The target was S-ribosylhomocysteine lyase from Spirochaetales, an enzyme of the family known as LuxS.

Target sequence: MSESEKKYNVDSFNLDHTKVTAPFVRLASKKQGEKGDVVSKFDIRFCQPNKEFMPTGAIHTLEHLTAEYIRDEMPGVIDFSPMGCRTGFYFTVWGDVDEAYIAEHLLNVLKKVAVWDKPIPAATEKECGNYRDHDLEGAKMYAKKWVDGITASGWNCYKN

The starting design was a helical minibinder of 63 residues: NDEDYRGMTPAEFYRIYLRAFSRRNAEIYRQSGGDKASPEFREAYRRAHAEFMRIWRAYRAAQ

Predicted complex (target, then binder):
Amino acid sequence: MSESEKKYNVDSFNLDHTKVTAPFVRLASKKQGEKGDVVSKFDIRFCQPNKEFMPTGAIHTLEHLTAEYIRDEMPGVIDFSPMGCRTGFYFTVWGDVDEAYIAEHLLNVLKKVAVWDKPIPAATEKECGNYRDHDLEGAKMYAKKWVDGITASGWNCYKN
Amino acid sequence: NDEDYRGMTPAEFYRIYLRAFSRRNAEIYRQSGGDKASPEFREAYRRAHAEFMRIWRAYRAAQ
Repeated sequence: MSESEKKYNVDSFNLDHTKVTAPFVRLASKKQGEKGDVVSKFDIRFCQPNKEFMPTGAIHTLEHLTAEYIRDEMPGVIDFSPMGCRTGFYFTVWGDVDEAYIAEHLLNVLKKVAVWDKPIPAATEKECGNYRDHDLEGAKMYAKKWVDGITASGWNCYKN
Repeated sequence: NDEDYRGMTPAEFYRIYLRAFSRRNAEIYRQSGGDKASPEFREAYRRAHAEFMRIWRAYRAAQ
């Protein structure tokens, strides 16, 4: 595979964003510690790079819902955090797991987010660092879009 | 005892069941020569995933 020449240290800087089609799940990196434990980091892409991005309220609410409830869906969650470009999230987990495993569990959670009719978790001033910047309807729309896209075309970032 | 995971902390569950699942996935990947898409290896991944998730769900229900 490619030991393609890495130009940058940051994984996403070496991805050719013009060659992928959102939505997708992509293994971004995998690291193994001295004692054999593995950490896997995934690019969970919602919006087509350079074409669309999620408004801040939508991605913020989507983070709160997904991060909270993915922890009920599967073990080993380390982090689910938005990308600075607001086209997706990085999802970091314990274990050597694949994209199909991650996609299945995110689908289970995001189907619930797409029809969410309950309060946004941790959205008070005490619980959230920018508690006014939330948009439940936006989060639901992006969740539905991801679910529909993955269901129609699968998780592979190279669909063409 | 029929249910080895009963009463485990999350850390204990990780050390035994998540690690085993992780090692099994790594073995399947090596056997595939890195071809995660081939039907025979996809089925092996699916079985490993289903077994692990059955154990995880039972563990969660017992907490």

The site on the target combined nonpolar and aromatic side chains (M74, P75, W94, V97 and Y101) with acidic ones (D37, D72, D96, D98 and E99), spread over loops, strands and helices. The binder faced it with two helices and the loop between them.

All structures and outcomes described here were computed, and none was measured by experiment. Each variant carried a single edit and was compared with its parent, the best design up to that point.

## Variant 1: F21->M

The edit F21->M greatly weakened predicted affinity for the target. In the starting design, F21 projected from the binder's first helix against target V97 and Y101. With methionine there, the complex could not be modelled reliably. A flexible chain probably could not replace the broad, rigid face of the ring, although both are hydrophobic.

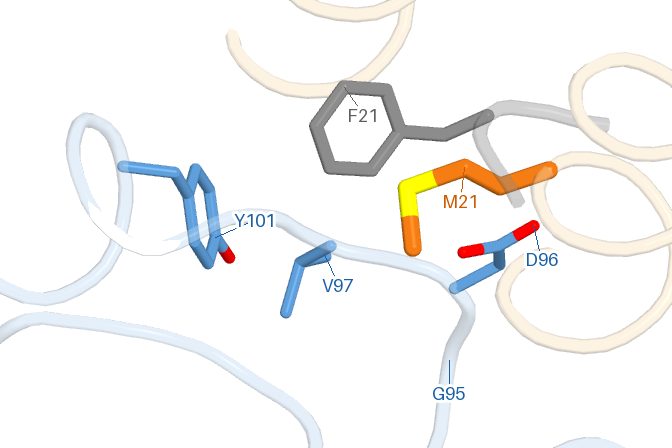
The edit F21->M, with the old side chain in gray, the new one in orange and target G95, D96, V97 and Y101 in blue. The close-ups each come from a single predicted structure, whose polar contacts are dashed; the text follows the consensus of the predictions, so the two can differ.

## Variant 2: H49->S

Under H49->S, predicted binding was better, and this variant became the parent. H49, in the binder's second helix, had rested against target Y101 and H105 and formed hydrogen bonds with E104 and H105. Serine only grazed Y101, while binder L18 gained contact with target P75. Removing the histidine may have let the helices settle more favorably, a benefit that apparently outweighed the lost hydrogen bonds.

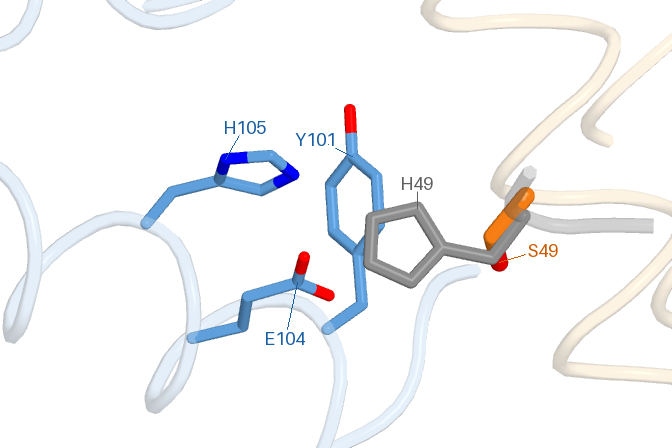
The edit H49->S beside target Y101, E104 and H105.

## Variant 3: R19->N

The binder bearing R19->N was predicted to underperform the parent. From the first helix, R19 had made a salt bridge with target D37 and a hydrogen bond to the backbone of target K35. The shorter, neutral asparagine scarcely reached D37. Binder Y14 also lost its contacts with target D37 and W94, suggesting that the arginine helped hold this whole stretch of helix in place.

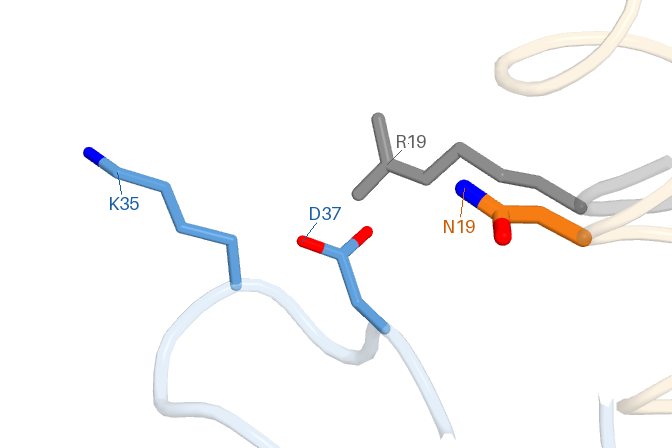
The edit R19->N beside target K35 and D37.

## Variant 4: K36->T

The edit K36->T sharply reduced predicted affinity. K36 lay in the loop between the binder's helices and formed a salt bridge with target E99. Threonine has neither the charge nor the reach for that pairing, which may explain why the variant had no dependable placement on the target.

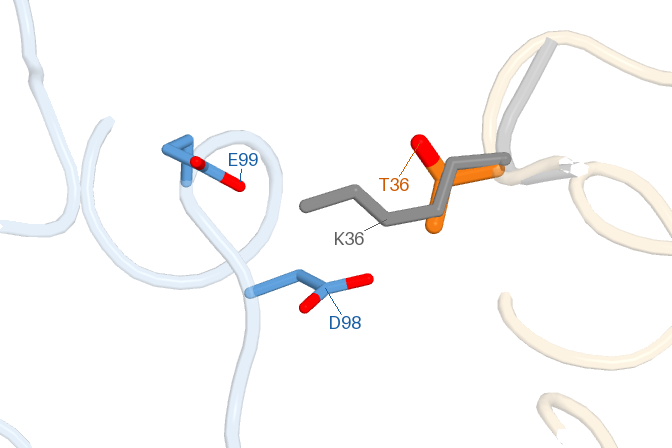
The edit K36->T, laid onto the parent's pose, with target D98 and E99.

## Variant 5: L18->I

Under L18->I, modelled binding was worse. Isoleucine at this first-helix position touched target P75 and W94, as leucine had, and binder F13 gained contact with P75. The contacts therefore did not explain the decline. Isoleucine branches closer to the backbone and favors helices less than leucine, either of which could have mattered.

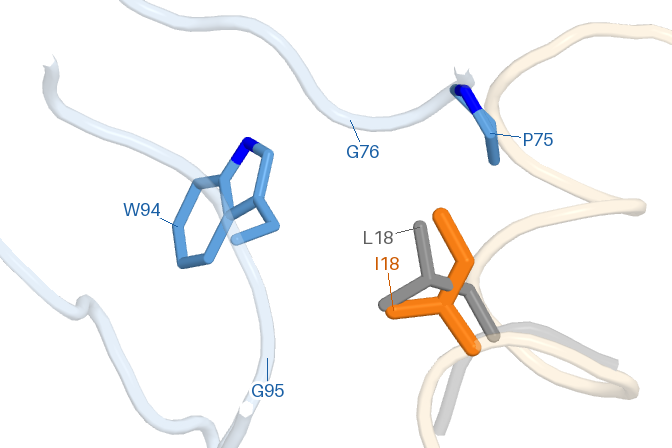
The edit L18->I beside target P75, G76, W94 and G95.

## Variant 6: Y5->L

The binder bearing Y5->L outperformed the parent in predicted binding. Position 5 lay in a loop near the binder's amino terminus, and neither side chain made lasting contact with the target. Binder F13 came to rest against target P75, but that had also happened in the less favorable variant 5, so it was not a sufficient explanation. The benefit was presumably indirect. The new parent carried both H49->S and Y5->L.

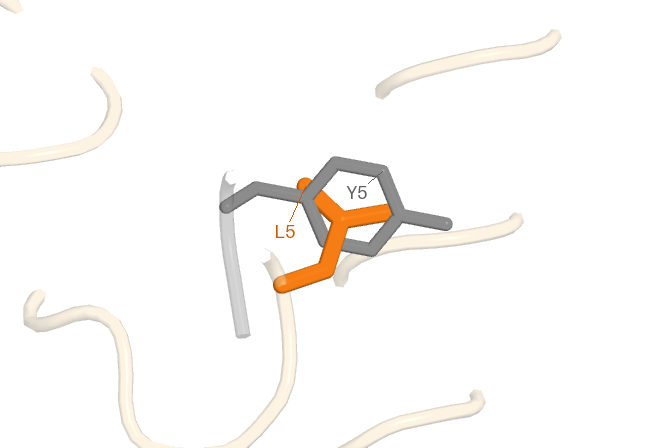
The edit Y5->L, with no target residue near enough to be drawn.

## Variant 7: W56->I

The edit W56->I caused a large loss of predicted affinity. W56, in the second helix, had covered target M74 and P75, and the isoleucine variant yielded no trustworthy bound structure. A flat indole ring fits well against methionine and proline, and the much smaller isoleucine probably could not span that surface.

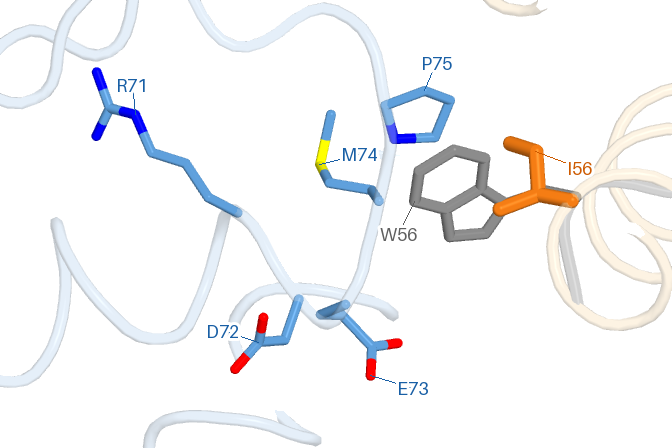
The edit W56->I, laid onto the parent's pose, with target R71, D72, E73, M74 and P75.

## Variant 8: F52->Y

Under F52->Y, computed binding was far worse. The ring at this second-helix position still lay against target P75, but the packing around it changed: binder M53 gained contact with the proline and binder L18 lost it. The added hydroxyl may have been hard to fit into a close, nonpolar cluster, where it would need both room and a hydrogen-bonding partner.

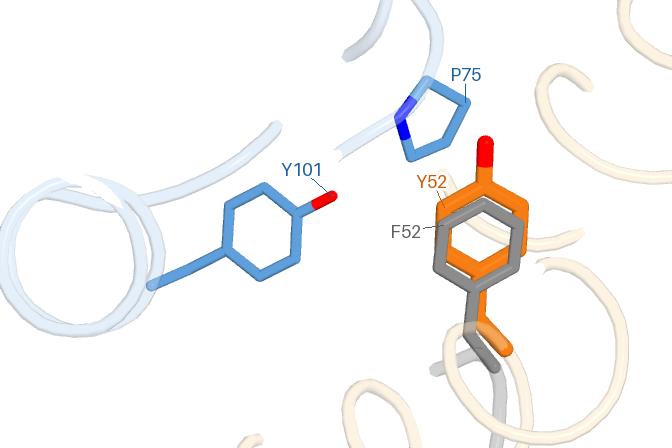
The edit F52->Y beside target P75 and Y101.

## Variant 9: F13->R

The binder bearing F13->R was predicted to fall far short of the parent. F13, in the first helix, had belonged to the nonpolar group around target P75. With arginine, the binder's position on the target became uncertain. The likely cost was the exchange of an aromatic face for a charged group that is difficult to bury.

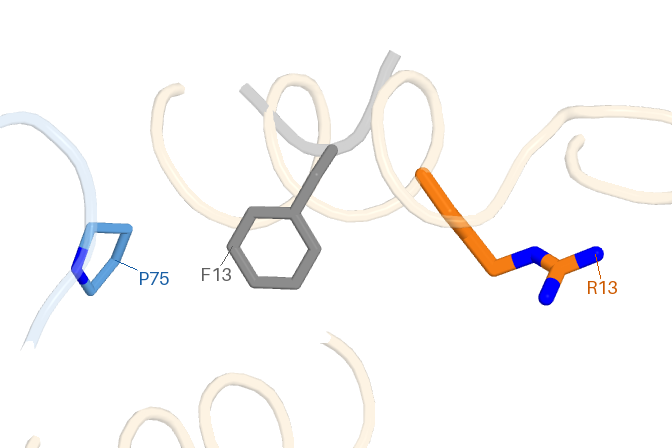
The edit F13->R, laid onto the parent's pose, with target P75.

## Variant 10: S49->W

The edit S49->W greatly lowered expected affinity. The parent's serine, in the second helix, had only brushed target Y101, and tryptophan left no reliable model of the complex. Since serine had already been favored over histidine, the simplest inference was that this position had little room for a large ring.

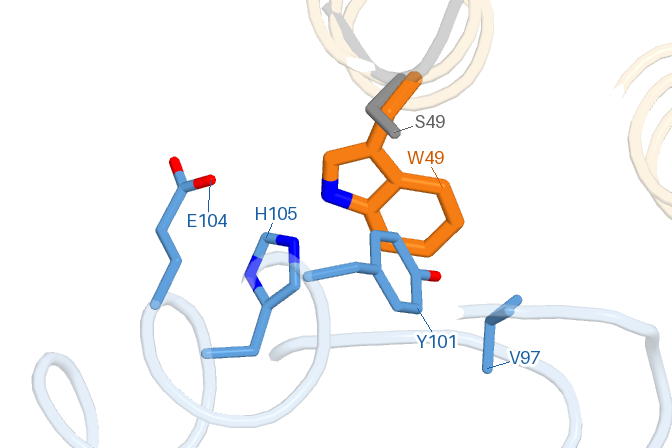
The edit S49->W, laid onto the parent's pose, with target V97, Y101, E104 and H105.

## Variant 11: Y14->E

Under Y14->E, predicted binding was worse. Y14, in the first helix, had lain against target D37 and W94 and formed a hydrogen bond with D37. Glutamate made only glancing contact with target G76 and W94. Elsewhere, binder F52 gained contact with target Y101, while binder L18 parted from target P75. Besides removing the ring, the edit introduced a negative charge that D37 probably repelled.

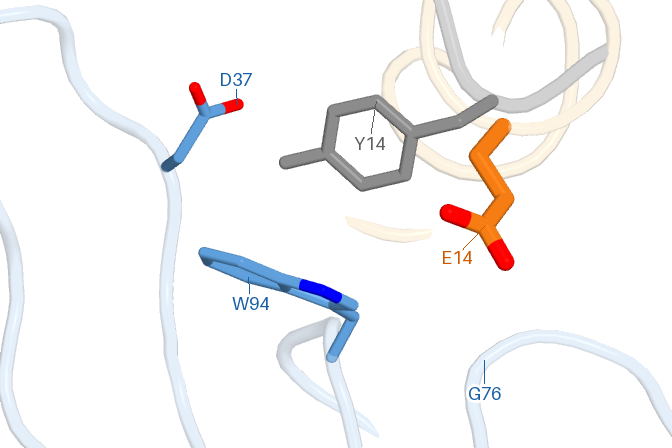
The edit Y14->E beside target D37, G76 and W94.

## Variant 12: F52->D

The binder bearing F52->D underperformed the parent by a wide margin in the predictions. Phenylalanine had reached from the second helix to target P75, whereas aspartate gave no convincing bound arrangement. A short, charged side chain is a poor partner for a proline ring. Together with the tyrosine variant, this suggested a position intolerant of polar groups.

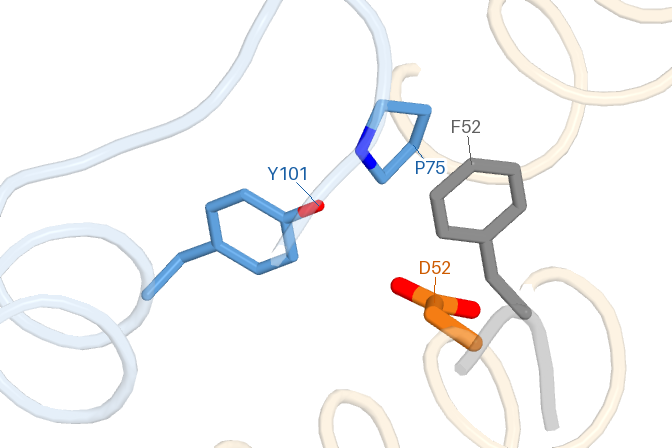
The edit F52->D beside target P75 and Y101.

## Variant 13: S22->F

The edit S22->F severely weakened modelled affinity. S22, in the first helix, had sat against target G95 and D96 and formed a hydrogen bond with the D96 backbone. The phenylalanine variant could not be placed with confidence. Its side chain cannot make that bond and was probably too bulky for so close an approach to the target's main chain.

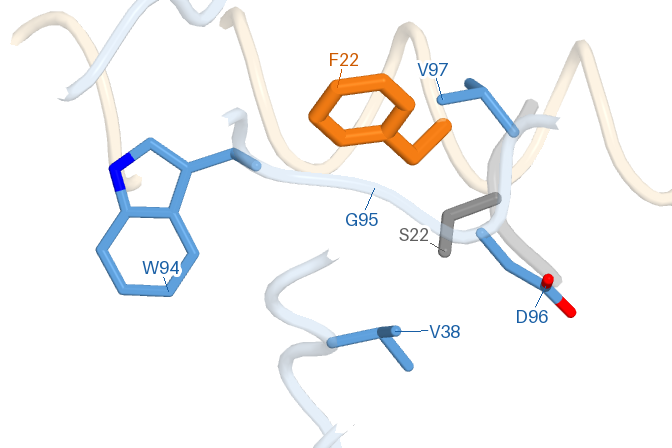
The edit S22->F beside target V38, W94, G95, D96 and V97.

## Variant 14: K36->H

Under K36->H, predicted binding was much worse. The edit removed the loop lysine that paired with target E99, and no well-defined complex emerged. Histidine is shorter than lysine and mostly uncharged at neutral pH, so it was unlikely to sustain the salt bridge.

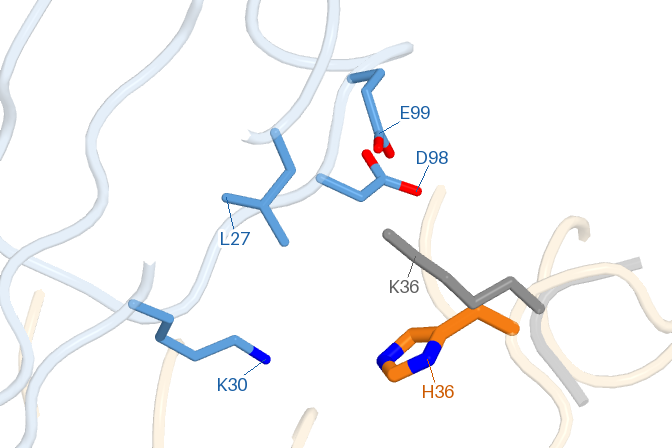
The edit K36->H, laid onto the parent's pose, with target L27, K30, D98 and E99.

## Variant 15: K36->F

The binder bearing K36->F was predicted to perform far below the parent. Phenylalanine offered no charge to target E99, and the bound position was again uncertain. Threonine, histidine and phenylalanine differ widely in size and polarity, so their shared outcome pointed to the loss of lysine's long, positively charged side chain from the loop.

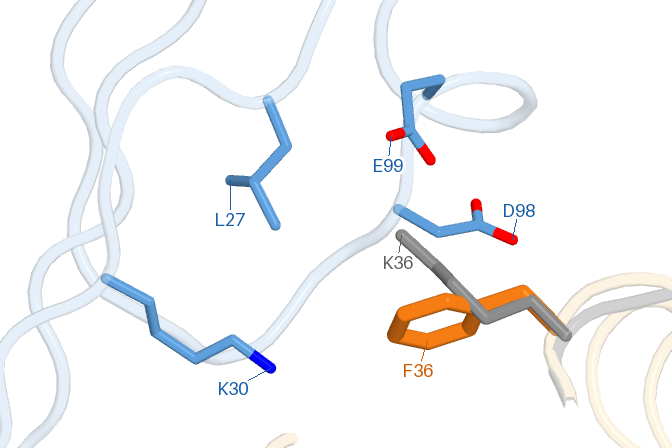
The edit K36->F, laid onto the parent's pose, with target L27, K30, D98 and E99.

## Variant 16: A26->R

The edit A26->R weakened predicted affinity. A26, in the first helix, had lightly touched target D96. Arginine skimmed target Q32, G36, V38 and D96 but formed no salt bridge. It may have paid the cost of confining a long, charged side chain without a firm interaction in return, despite the acidic residue nearby.

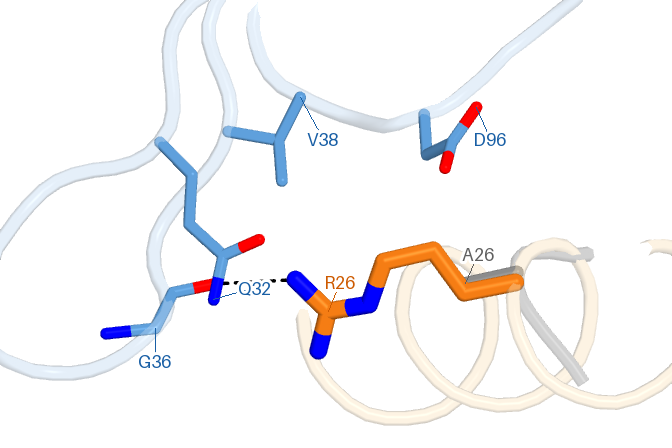
The edit A26->R beside target Q32, G36, V38 and D96.

## Variant 17: L18->I

Under L18->I, now made in the parent carrying Y5->L, computed binding was far worse. Leucine had contacted target P75 and W94, but this time isoleucine kept only W94. The edit was thus unfavorable in both backgrounds, which suggested that leucine's shape suited this first-helix position. The lost proline contact may have contributed to the larger penalty here.

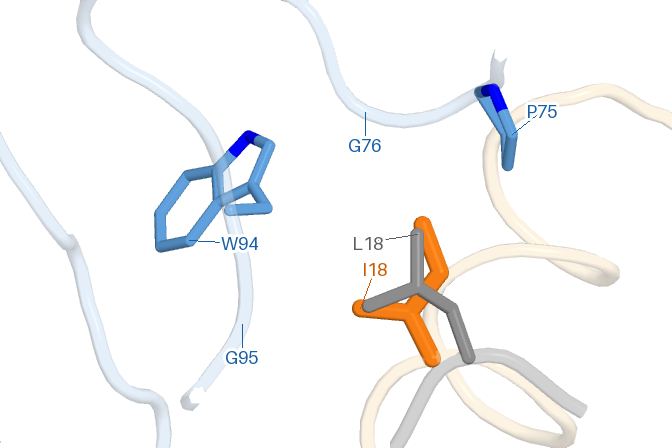
The edit L18->I with target P75, G76, W94 and G95.

## Variant 18: S49->V

The binder bearing S49->V fell far behind the parent in predicted binding. Valine pressed against target Y101, which serine had only grazed. Histidine, tryptophan and valine thus all ranked below serine, consistent with added bulk hindering the seating of the second helix. The contacts alone did not explain why so small an addition cost so much.

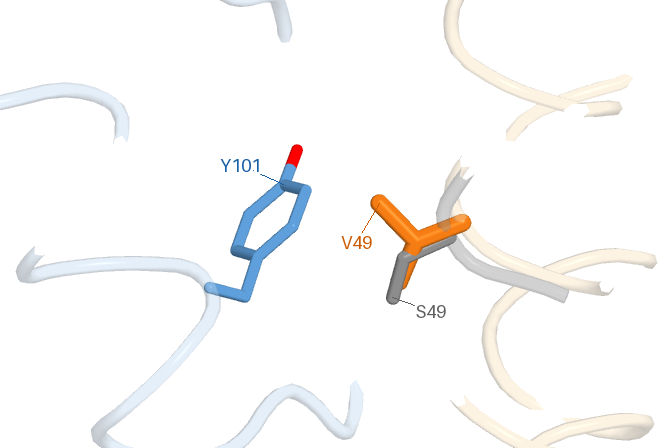
The edit S49->V beside target Y101.

## The resulting design

The best design was variant 6, which carried H49->S and Y5->L and was predicted to bind far better than the starting design.

Final sequence: NDEDLRGMTPAEFYRIYLRAFSRRNAEIYRQSGGDKASPEFREAYRRASAEFMRIWRAYRAAQ

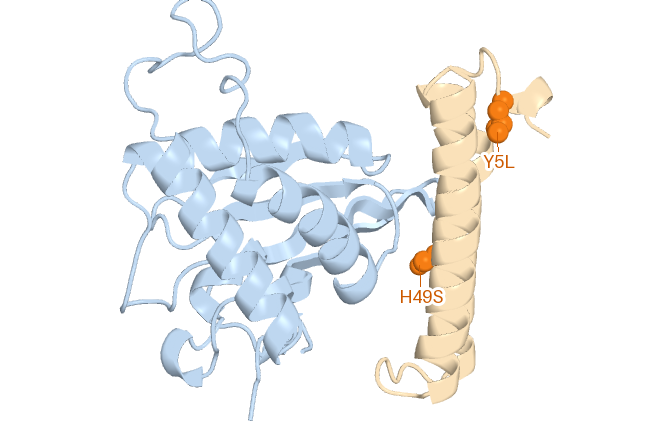
The whole final complex, with the target in pale blue, the binder in pale orange and the side chains that differ from the start as orange spheres.

Its interface was modelled with confidence and included several binder residues that no edit tested. N25 formed a hydrogen bond with the backbone of target D96, and Y45 formed hydrogen bonds with target D98 while lying against Y101. M53 rested on target Y101 and H105, and R60 made a salt bridge with target D72.

The predictions favored a binder that surrounded target P75 with large nonpolar side chains (F13, L18, F52 and W56) and set the ring of F21 against target V97 and Y101. Around that core, they favored long, positive side chains at binder positions 19 and 36, paired with target D37 and E99, and a tyrosine at 14 that could both bond to target D37 and cover W94. A small serine was preferred at 22, against the target backbone, and at 49, beside target Y101. Away from the interface, leucine was preferred to tyrosine at 5.

The predictions disfavored charge or added polarity around target P75, smaller replacements for the binder's interface phenylalanines and tryptophan, isoleucine at 18, added bulk at 22, 26 or 49, a negative charge facing target D37, and the loss of either tested salt bridge.